An exposed phenylalanine, on a helix of a DUF2505 domain-containing protein from Nevskiaceae, marks one edge of the largely hydrophobic site that this 65-residue minibinder is modelled against. All structures and binding outcomes here are computed, and none has been measured.

Target: MKFEDKHTFDKPAATVIKMFSDRVYFERKYKDLGFTDIEVLEHEKTDSKFRIKVRYVAKNDVALPEFAKKFIPAKMVVVQQDAWDLKRMTGRLEVEIRGTPVKVACDMTLKDEGKGSANLLKRTISCPIPLVGSKLEQLTADDIRAKVANDIATTRRILADY

Starting design: ESEFEKKIDAILAMPSFQDKLDGLLDLLENGDLSSDEVYALIMLIQFLVFPYETSKQAEEAAKKQ

The predicted pose of the binder on its target:
């Protein structure tokens, strides 16, 4: 499944890319989004390239019947890698959910727009699971869309410090 | 489209989170399912439950700000 999105900022692309290539931004964002057990697994930055790989945990407290508890974990471990070409201002993030074949990717292009900037996103969701792969892709897309407003607001709040 | 897939479509068309979850759990407990169908249900339940909980947590955090 593929879909596009556009996130706008009130600062120039040169400022926004400093935030997107700052390790502290990722640590702060995942914490502010309510994730736990946040750990930077890999981090590399040069004049032209940035890459970070972060592991974090989503938890659930949904009441489940006893028979289901052995199948449905209380925690979901997520690994996200972000990479940017700092000269071209193009990037890619990739999300993997441990113990599942689900893959989420997003190609990003950051550019100046008006008095600020825009990040243009091309998302790809792949769920190669028999019987329900397309349904899982749709559930994942629905979740992304439901959370985009809070994600953007969190990013913009952090951007205020850059 | 198999009978399993038709049942899944009907469950996911229900309006509430709890109705969807109850339908998937009932099918997992009481269905005559292959190994692939059991795995598919476990994935569907996970991908229903975790987004619901993280959305609730985000709403609660927003109220404290």
């Amino acid at each position: 499944m593929k879909f596009e999105d556009k996130h706008t900022f009130d600062k120039p692309a040169a400022t926004v890319i400093k935030m997107f290539s700052d390790r502290v931004y990722f640590e702060r964002k995942y914490k502010d989004l309510g994730f736990t057990d946040i750990e930077v697994l890999e981090h590399e930055k040069t004049d032209s390239k940035f890459r970070i790989k972060v592991r974090y945990v989503a938890k659930n407290d949904v009441a489940l019947p006893e028979f289901a508890k052995k199948f449905i974990p209380a925690k979901m471990v997520v690994v996200q890698q972000d990479a940017w070409d700092l000269k071209r201002m193009t990037g890619r993030l990739e999300v993997e959910i441990r113990g599942t074949p689900v893959k989420v990717a997003c190609d990003m292009t950051l550019k100046d727009e008006g008095k600020g900037s825009a990040n243009l996103l091309k998302r790809t969701i792949s769920c190669p699971i028999p019987l329900v792969g397309s349904k899982l892709e749709q559930l994942t897309a629905d979740d992304i869309r439901a959370k985009v407003a809070n994600d953007i607001a969190t990013t913009r709040r952090i951007l205020a410090d850059y | 489209e198999s009978e399993f897939e038709k049942k899944i479509d009907a469950i996911l068309a229900m309006p509430s989170f709890q109705d969807k979850l109850d339908g998937l759990l009932d099918l997992l407990e009481n269905g005559d399912l292959s190994s692939d169908e059991v795995y598919a249900l476990i994935m569907l339940i996970q991908f229903l439950v975790f987004p619901y909980e993280t959305s609730k947590q985000a709403e609660e955090a927003a109220k404290k700000q």

Each step makes substitutions in the working design, the best binder predicted so far, and is judged against it.

Problem: What do Leu28→Phe in the binder's second helix and Ile42→Asn in its third do together?

Solution: Binding is expected to stay about the same, so neither is kept. The new ring reaches target Phe71 as well as Phe67, while Asn42 trades hydrophobic contact with Phe71 for a hydrogen bond to its backbone.

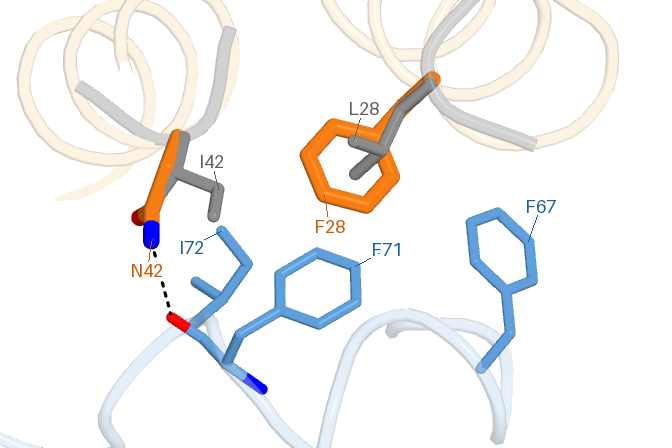
Leu28→Phe and Ile42→Asn near target Phe67, Phe71 and Ile72, with old side chains gray, new ones orange and target residues blue. The close-ups each come from a single predicted structure, whose polar contacts are dashed; a bond that most other predictions lack is treated as absent in the text.

Problem: How does the design fare with Asp9→Ala in the first helix and Glu29→Phe in the second?

Solution: It is expected to be a much weaker binder, and both are dropped. Asp9 forms a salt bridge with target Lys135, and Glu29 lies against target Phe67. Alanine cannot pair charges, but the variant has no reliable placement, so the cause is uncertain.

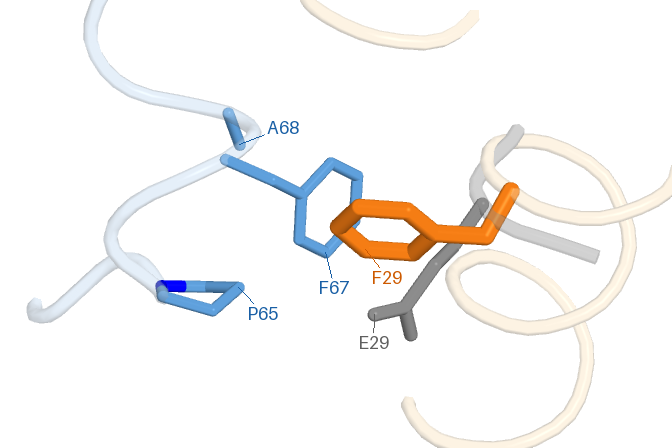
Glu29→Phe overlaid on the earlier pose, beside target Pro65, Phe67 and Ala68.

Problem: What follows from Gln46→Lys, midway along the third helix?

Solution: Predicted binding hardly moves, and glutamine stays. Lysine retains contact with target Pro73 but leaves Ile72, and finds no charged partner.

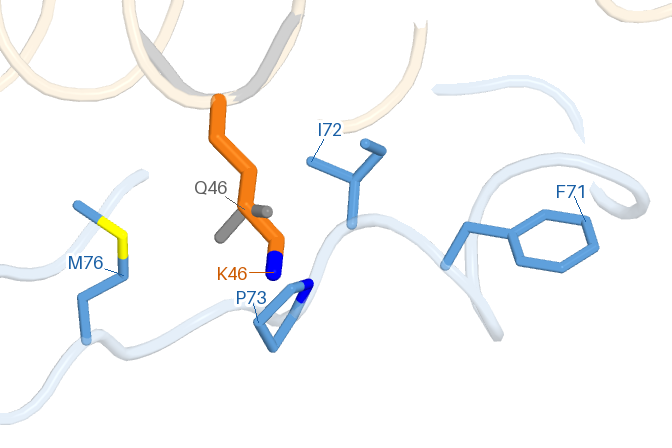
Gln46→Lys near target Phe71, Ile72, Pro73 and Met76.

Problem: What happens with Leu12→Ala in the first helix and Leu28→Lys in the second?

Solution: A much weaker binder is expected, so the leucines remain. They rest against target Lys135 and Phe67, respectively. Shrinking one and charging the other may undermine the interface or the binder's fold, but the variant's pose is too uncertain to tell.

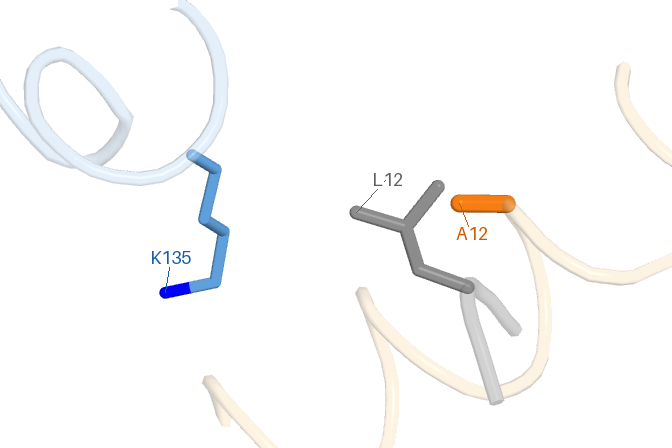
Leu12→Ala overlaid on the earlier pose, beside target Lys135.

Problem: Where do Phe17→Pro in the second helix and Asp36→Phe in the third leave the design?

Solution: This pair is expected to make a far weaker binder and is discarded. Phe36 meets target Pro130, where aspartate only grazes Leu131. However, position 17 loses target Val62, and binder Glu53 lets go of target Asp61 and Val62. Proline, lacking a backbone NH, may also disturb its helix.

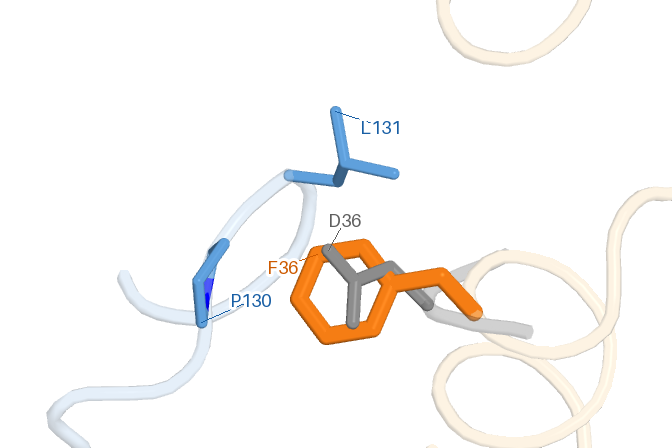
Asp36→Phe beside target Pro130 and Leu131.

Problem: What is the effect of Met14→Lys, in the loop after the first helix?

Solution: The variant is expected to bind about equally well and is not adopted. Neither side chain touches the target consistently, which probably explains the tolerance.

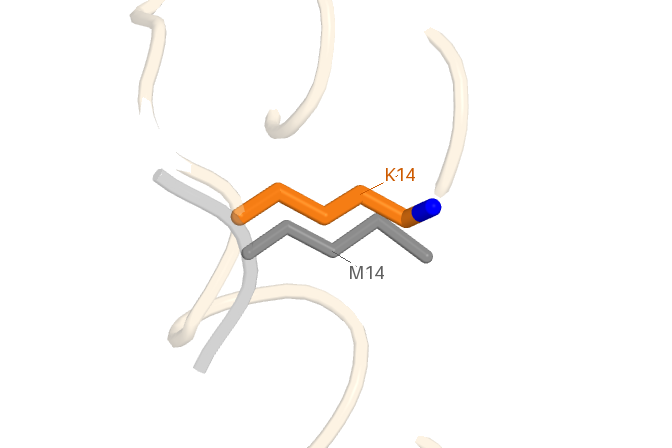
Met14→Lys, with no target residue near enough to draw.

Problem: How do Glu5→Met in the first helix and Thr54→Asp in the third affect binding?

Solution: The result is expected to be a weaker binder, so both are set aside. Met5 settles against target Leu131, Val132 and Lys135, where glutamate makes little contact. Asp54 turns threonine's hydrogen bond with target Lys147 into a salt bridge, but sits near the like charge of target Asp143. That repulsion may contribute, as may binder Glu53 losing its hold on target Asp61 and Val62.

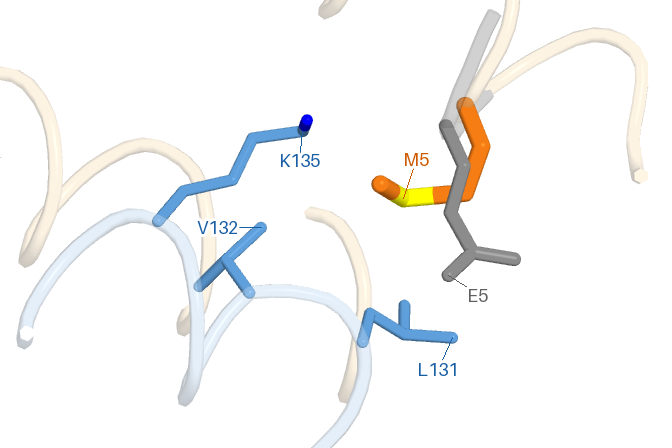
Glu5→Met beside target Leu131, Val132 and Lys135.

Problem: What comes of Pro51→Ile in the third helix?

Solution: This variant is expected to be a stronger binder and becomes the working design. Proline touches target Asp143, while isoleucine also reaches Leu139. Binder Phe47 gains target Leu139 and Thr140, though some contacts elsewhere lapse. Better hydrophobic coverage and a more regular helix are both plausible reasons.

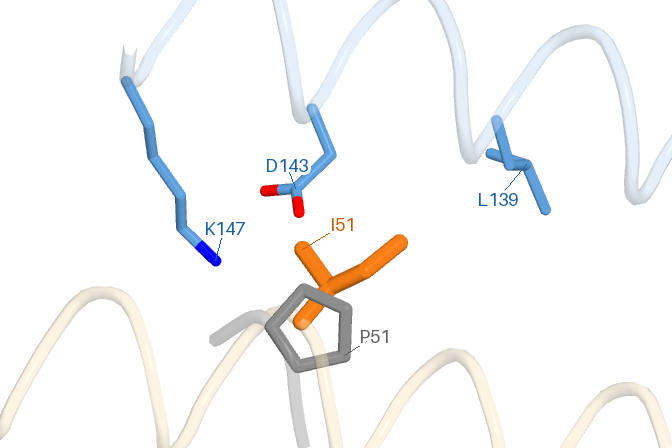
Pro51→Ile near target Leu139, Asp143 and Lys147.

Problem: What do Ile42→Val and Ala61→Asp, both in the third helix, bring?

Solution: Expect a weaker binder, with neither carried forward. The smaller valine still meets target Phe71. Binder Asp61 hydrogen-bonds to the backbone of target Gly34, which alanine only brushes, while binder Gln57 loses target Phe35. The contacts do not single out a cause.

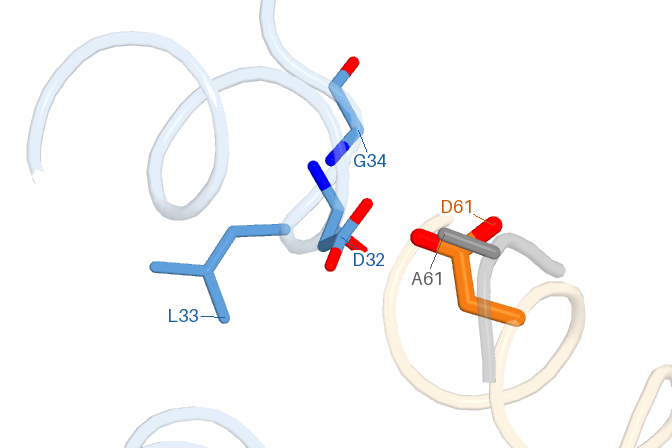
Ala61→Asp beside target Asp32, Leu33 and Gly34.

Problem: How does the third helix respond to Phe50→Val with Gln57→Leu?

Solution: The design is expected to be a weaker binder, and the pair is dropped. Phe50 spans Met76, Val78 and Ile97 on the target's strands, and valine misses Val78. Leu57 keeps target Gly34 and Phe35 and adds target Ala58, but that may not offset an underfilled pocket.

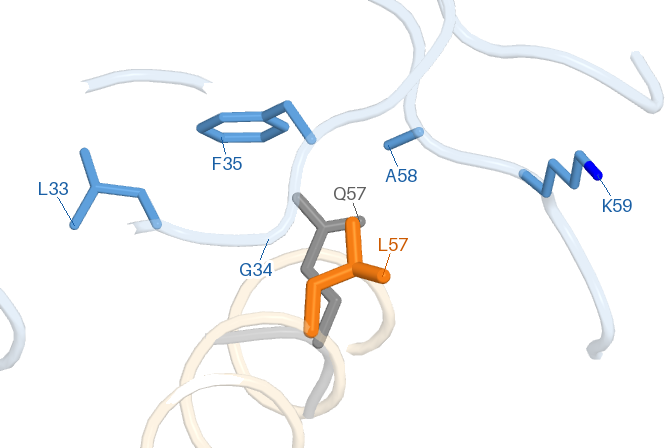
Gln57→Leu near target Leu33, Gly34, Phe35, Ala58 and Lys59.

Problem: What results from Ile51→Phe and Ala58→Ile, along the same helix?

Solution: A stronger binder is expected, and both enter the working design. Phe51 adds target Thr140 to Leu139 and Asp143. Ile58 nestles against target Leu33, Lys147 and Asn150, a patch that alanine scarcely reaches. Both plausibly bury more surface, and neither can be credited alone.

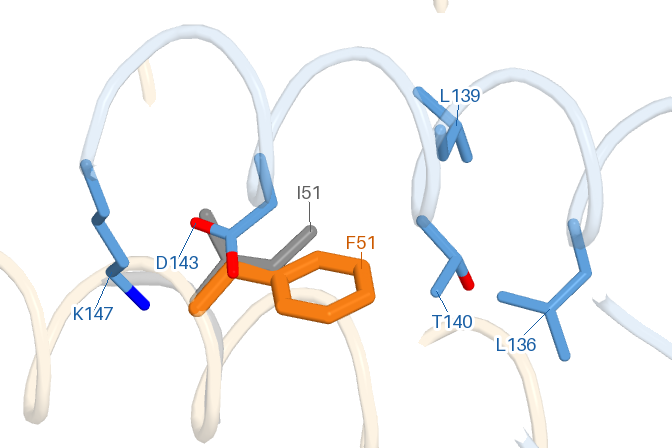
Ile51→Phe near target Leu136, Leu139, Thr140, Asp143 and Lys147.

Problem: What happens when Tyr39→Ser accompanies Thr54→Asp in the third helix?

Solution: The variant is expected to be a far weaker binder and is discarded. Serine gives up the tyrosine's contact with target Ile129 and Pro130. Asp54 loses target Phe35 and again sits near Asp143 while pairing with Lys147. Lost packing and repulsion could both contribute.

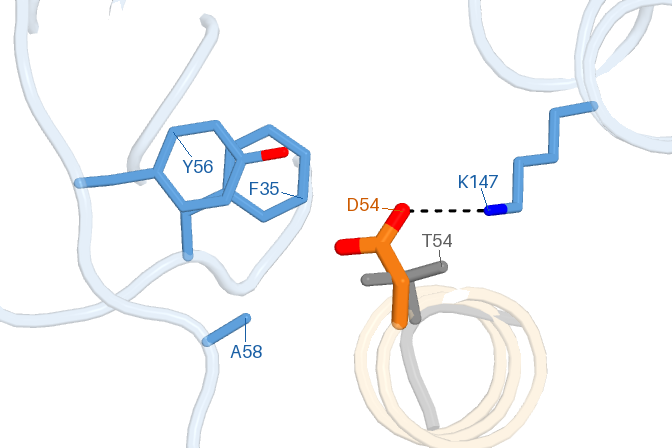
Thr54→Asp near target Phe35, Tyr56, Ala58 and Lys147.

Problem: What difference does Phe50→Tyr make in the third helix?

Solution: Little change in binding is expected, so phenylalanine stays. Either ring covers target Ala58, Met76, Val78 and Ile97, suggesting that the ring matters more than the hydroxyl.

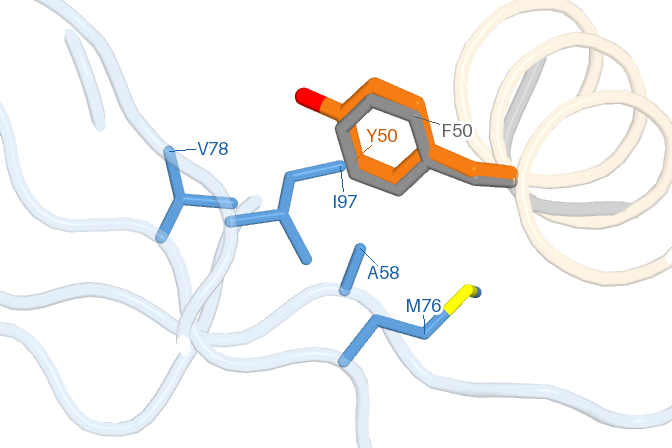
Phe50→Tyr near target Ala58, Met76, Val78 and Ile97.

Problem: How do Glu37→Ile and Leu44→Trp, earlier in that helix, play out?

Solution: Together they are expected to give a much weaker binder, and neither is kept. Ile37 largely loses glutamate's contact with target Leu131. Trp44 adds target Lys135 and Leu139 to Val132 and Leu136, yet binder Asp36 and Tyr39 leave target Pro130. The bulky ring may wedge the surfaces apart.

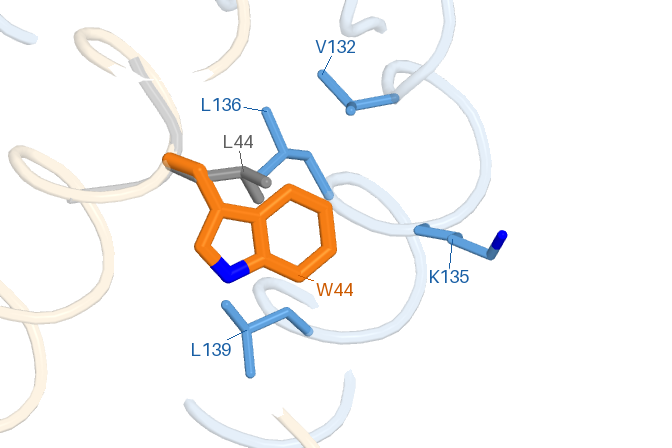
Leu44→Trp near target Val132, Lys135, Leu136 and Leu139.

Problem: What does Glu5→Arg do in the first helix?

Solution: Expected binding is essentially unchanged, and glutamate remains. Arginine lies along target Lys135, which glutamate only skims, while binder Leu12 loses target Leu139. Charge seems to matter little at this peripheral position.

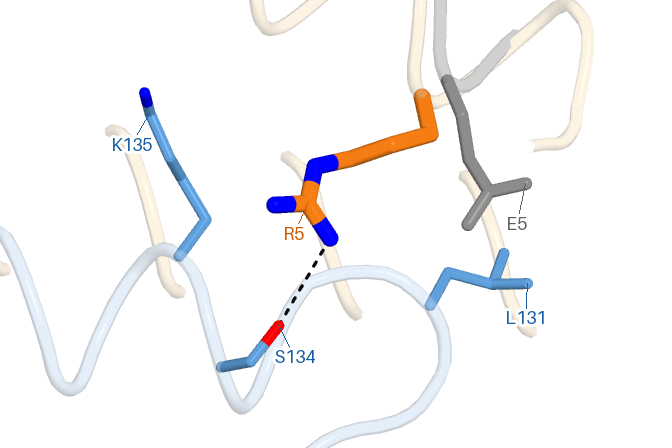
Glu5→Arg near target Leu131, Ser134 and Lys135.

Problem: What about Glu53→Lys in the third helix?

Solution: This is expected to be a comparable binder, so the working design stands. Lysine forms a salt bridge with target Asp61 but gives up glutamate's hydrogen bonds to the backbone of Asp61 and Val62. The exchange appears roughly even.

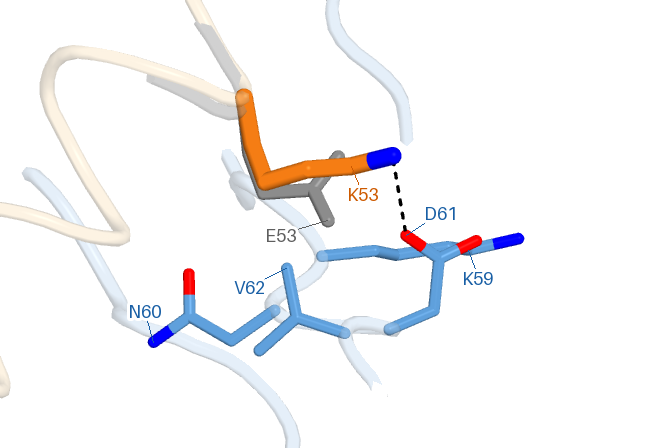
Glu53→Lys beside target Lys59, Asn60, Asp61 and Val62.

Problem: How does the design do with Phe47→Ile and Phe51→Ile, a helical turn apart?

Solution: It is expected to bind about as well, and both rings are retained. Ile47 loses target Ile97 but keeps Thr100, Val102 and Leu136. Ile51 loses target Thr140 but keeps Leu139 and Asp143. Branched hydrophobic side chains apparently suffice in this combination.

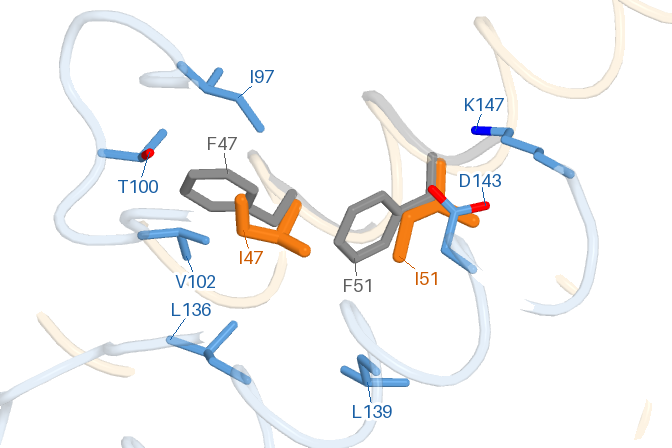
Phe47→Ile and Phe51→Ile near target Ile97, Thr100, Val102, Leu136, Leu139, Asp143 and Lys147.

The best design overall differs from the start by Pro51→Phe and Ala58→Ile. It is expected to be a much stronger binder, with a confidently modelled interface.

Final design: ESEFEKKIDAILAMPSFQDKLDGLLDLLENGDLSSDEVYALIMLIQFLVFFYETSKQIEEAAKKQ

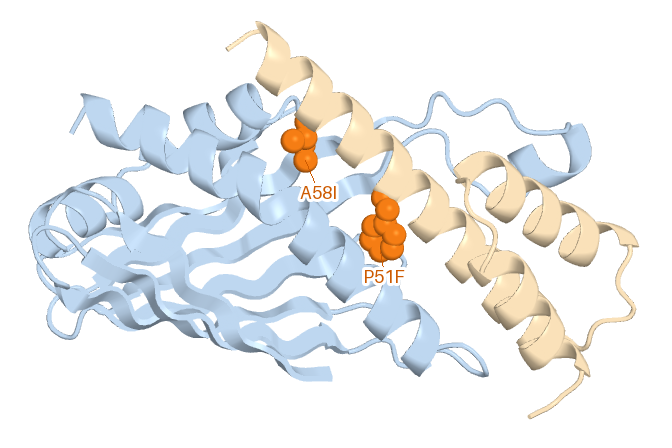
The final complex, with the target pale blue, the binder pale orange and side chains that differ from the start as orange spheres.

The predictions favor a binder whose third helix lays a hydrophobic face along the site. Position 51 does better with isoleucine or phenylalanine against target Leu139 and Asp143 than with proline. Position 50 suits an aromatic ring over target Met76, Val78 and Ile97, and position 47 a large hydrophobic side chain near target Val102 and Leu136. Isoleucine at 58, facing target Leu33, is favored at least alongside Phe51. Around this core, the predictions support keeping binder Tyr39 by target Ile129, Leu44 by target Leu136, Leu28 by target Phe67, Asp9 by target Lys135 and a neutral Thr54 by target Lys147.

The things to avoid are inferred from paired substitutions and so are less certain: proline at 17, tryptophan at 44, aspartate at 54 near target Asp143, and shrinking or charging the hydrophobic anchors. Added salt bridges and hydrogen bonds bring no predicted gain in these steps, whereas both advances extend hydrophobic contact.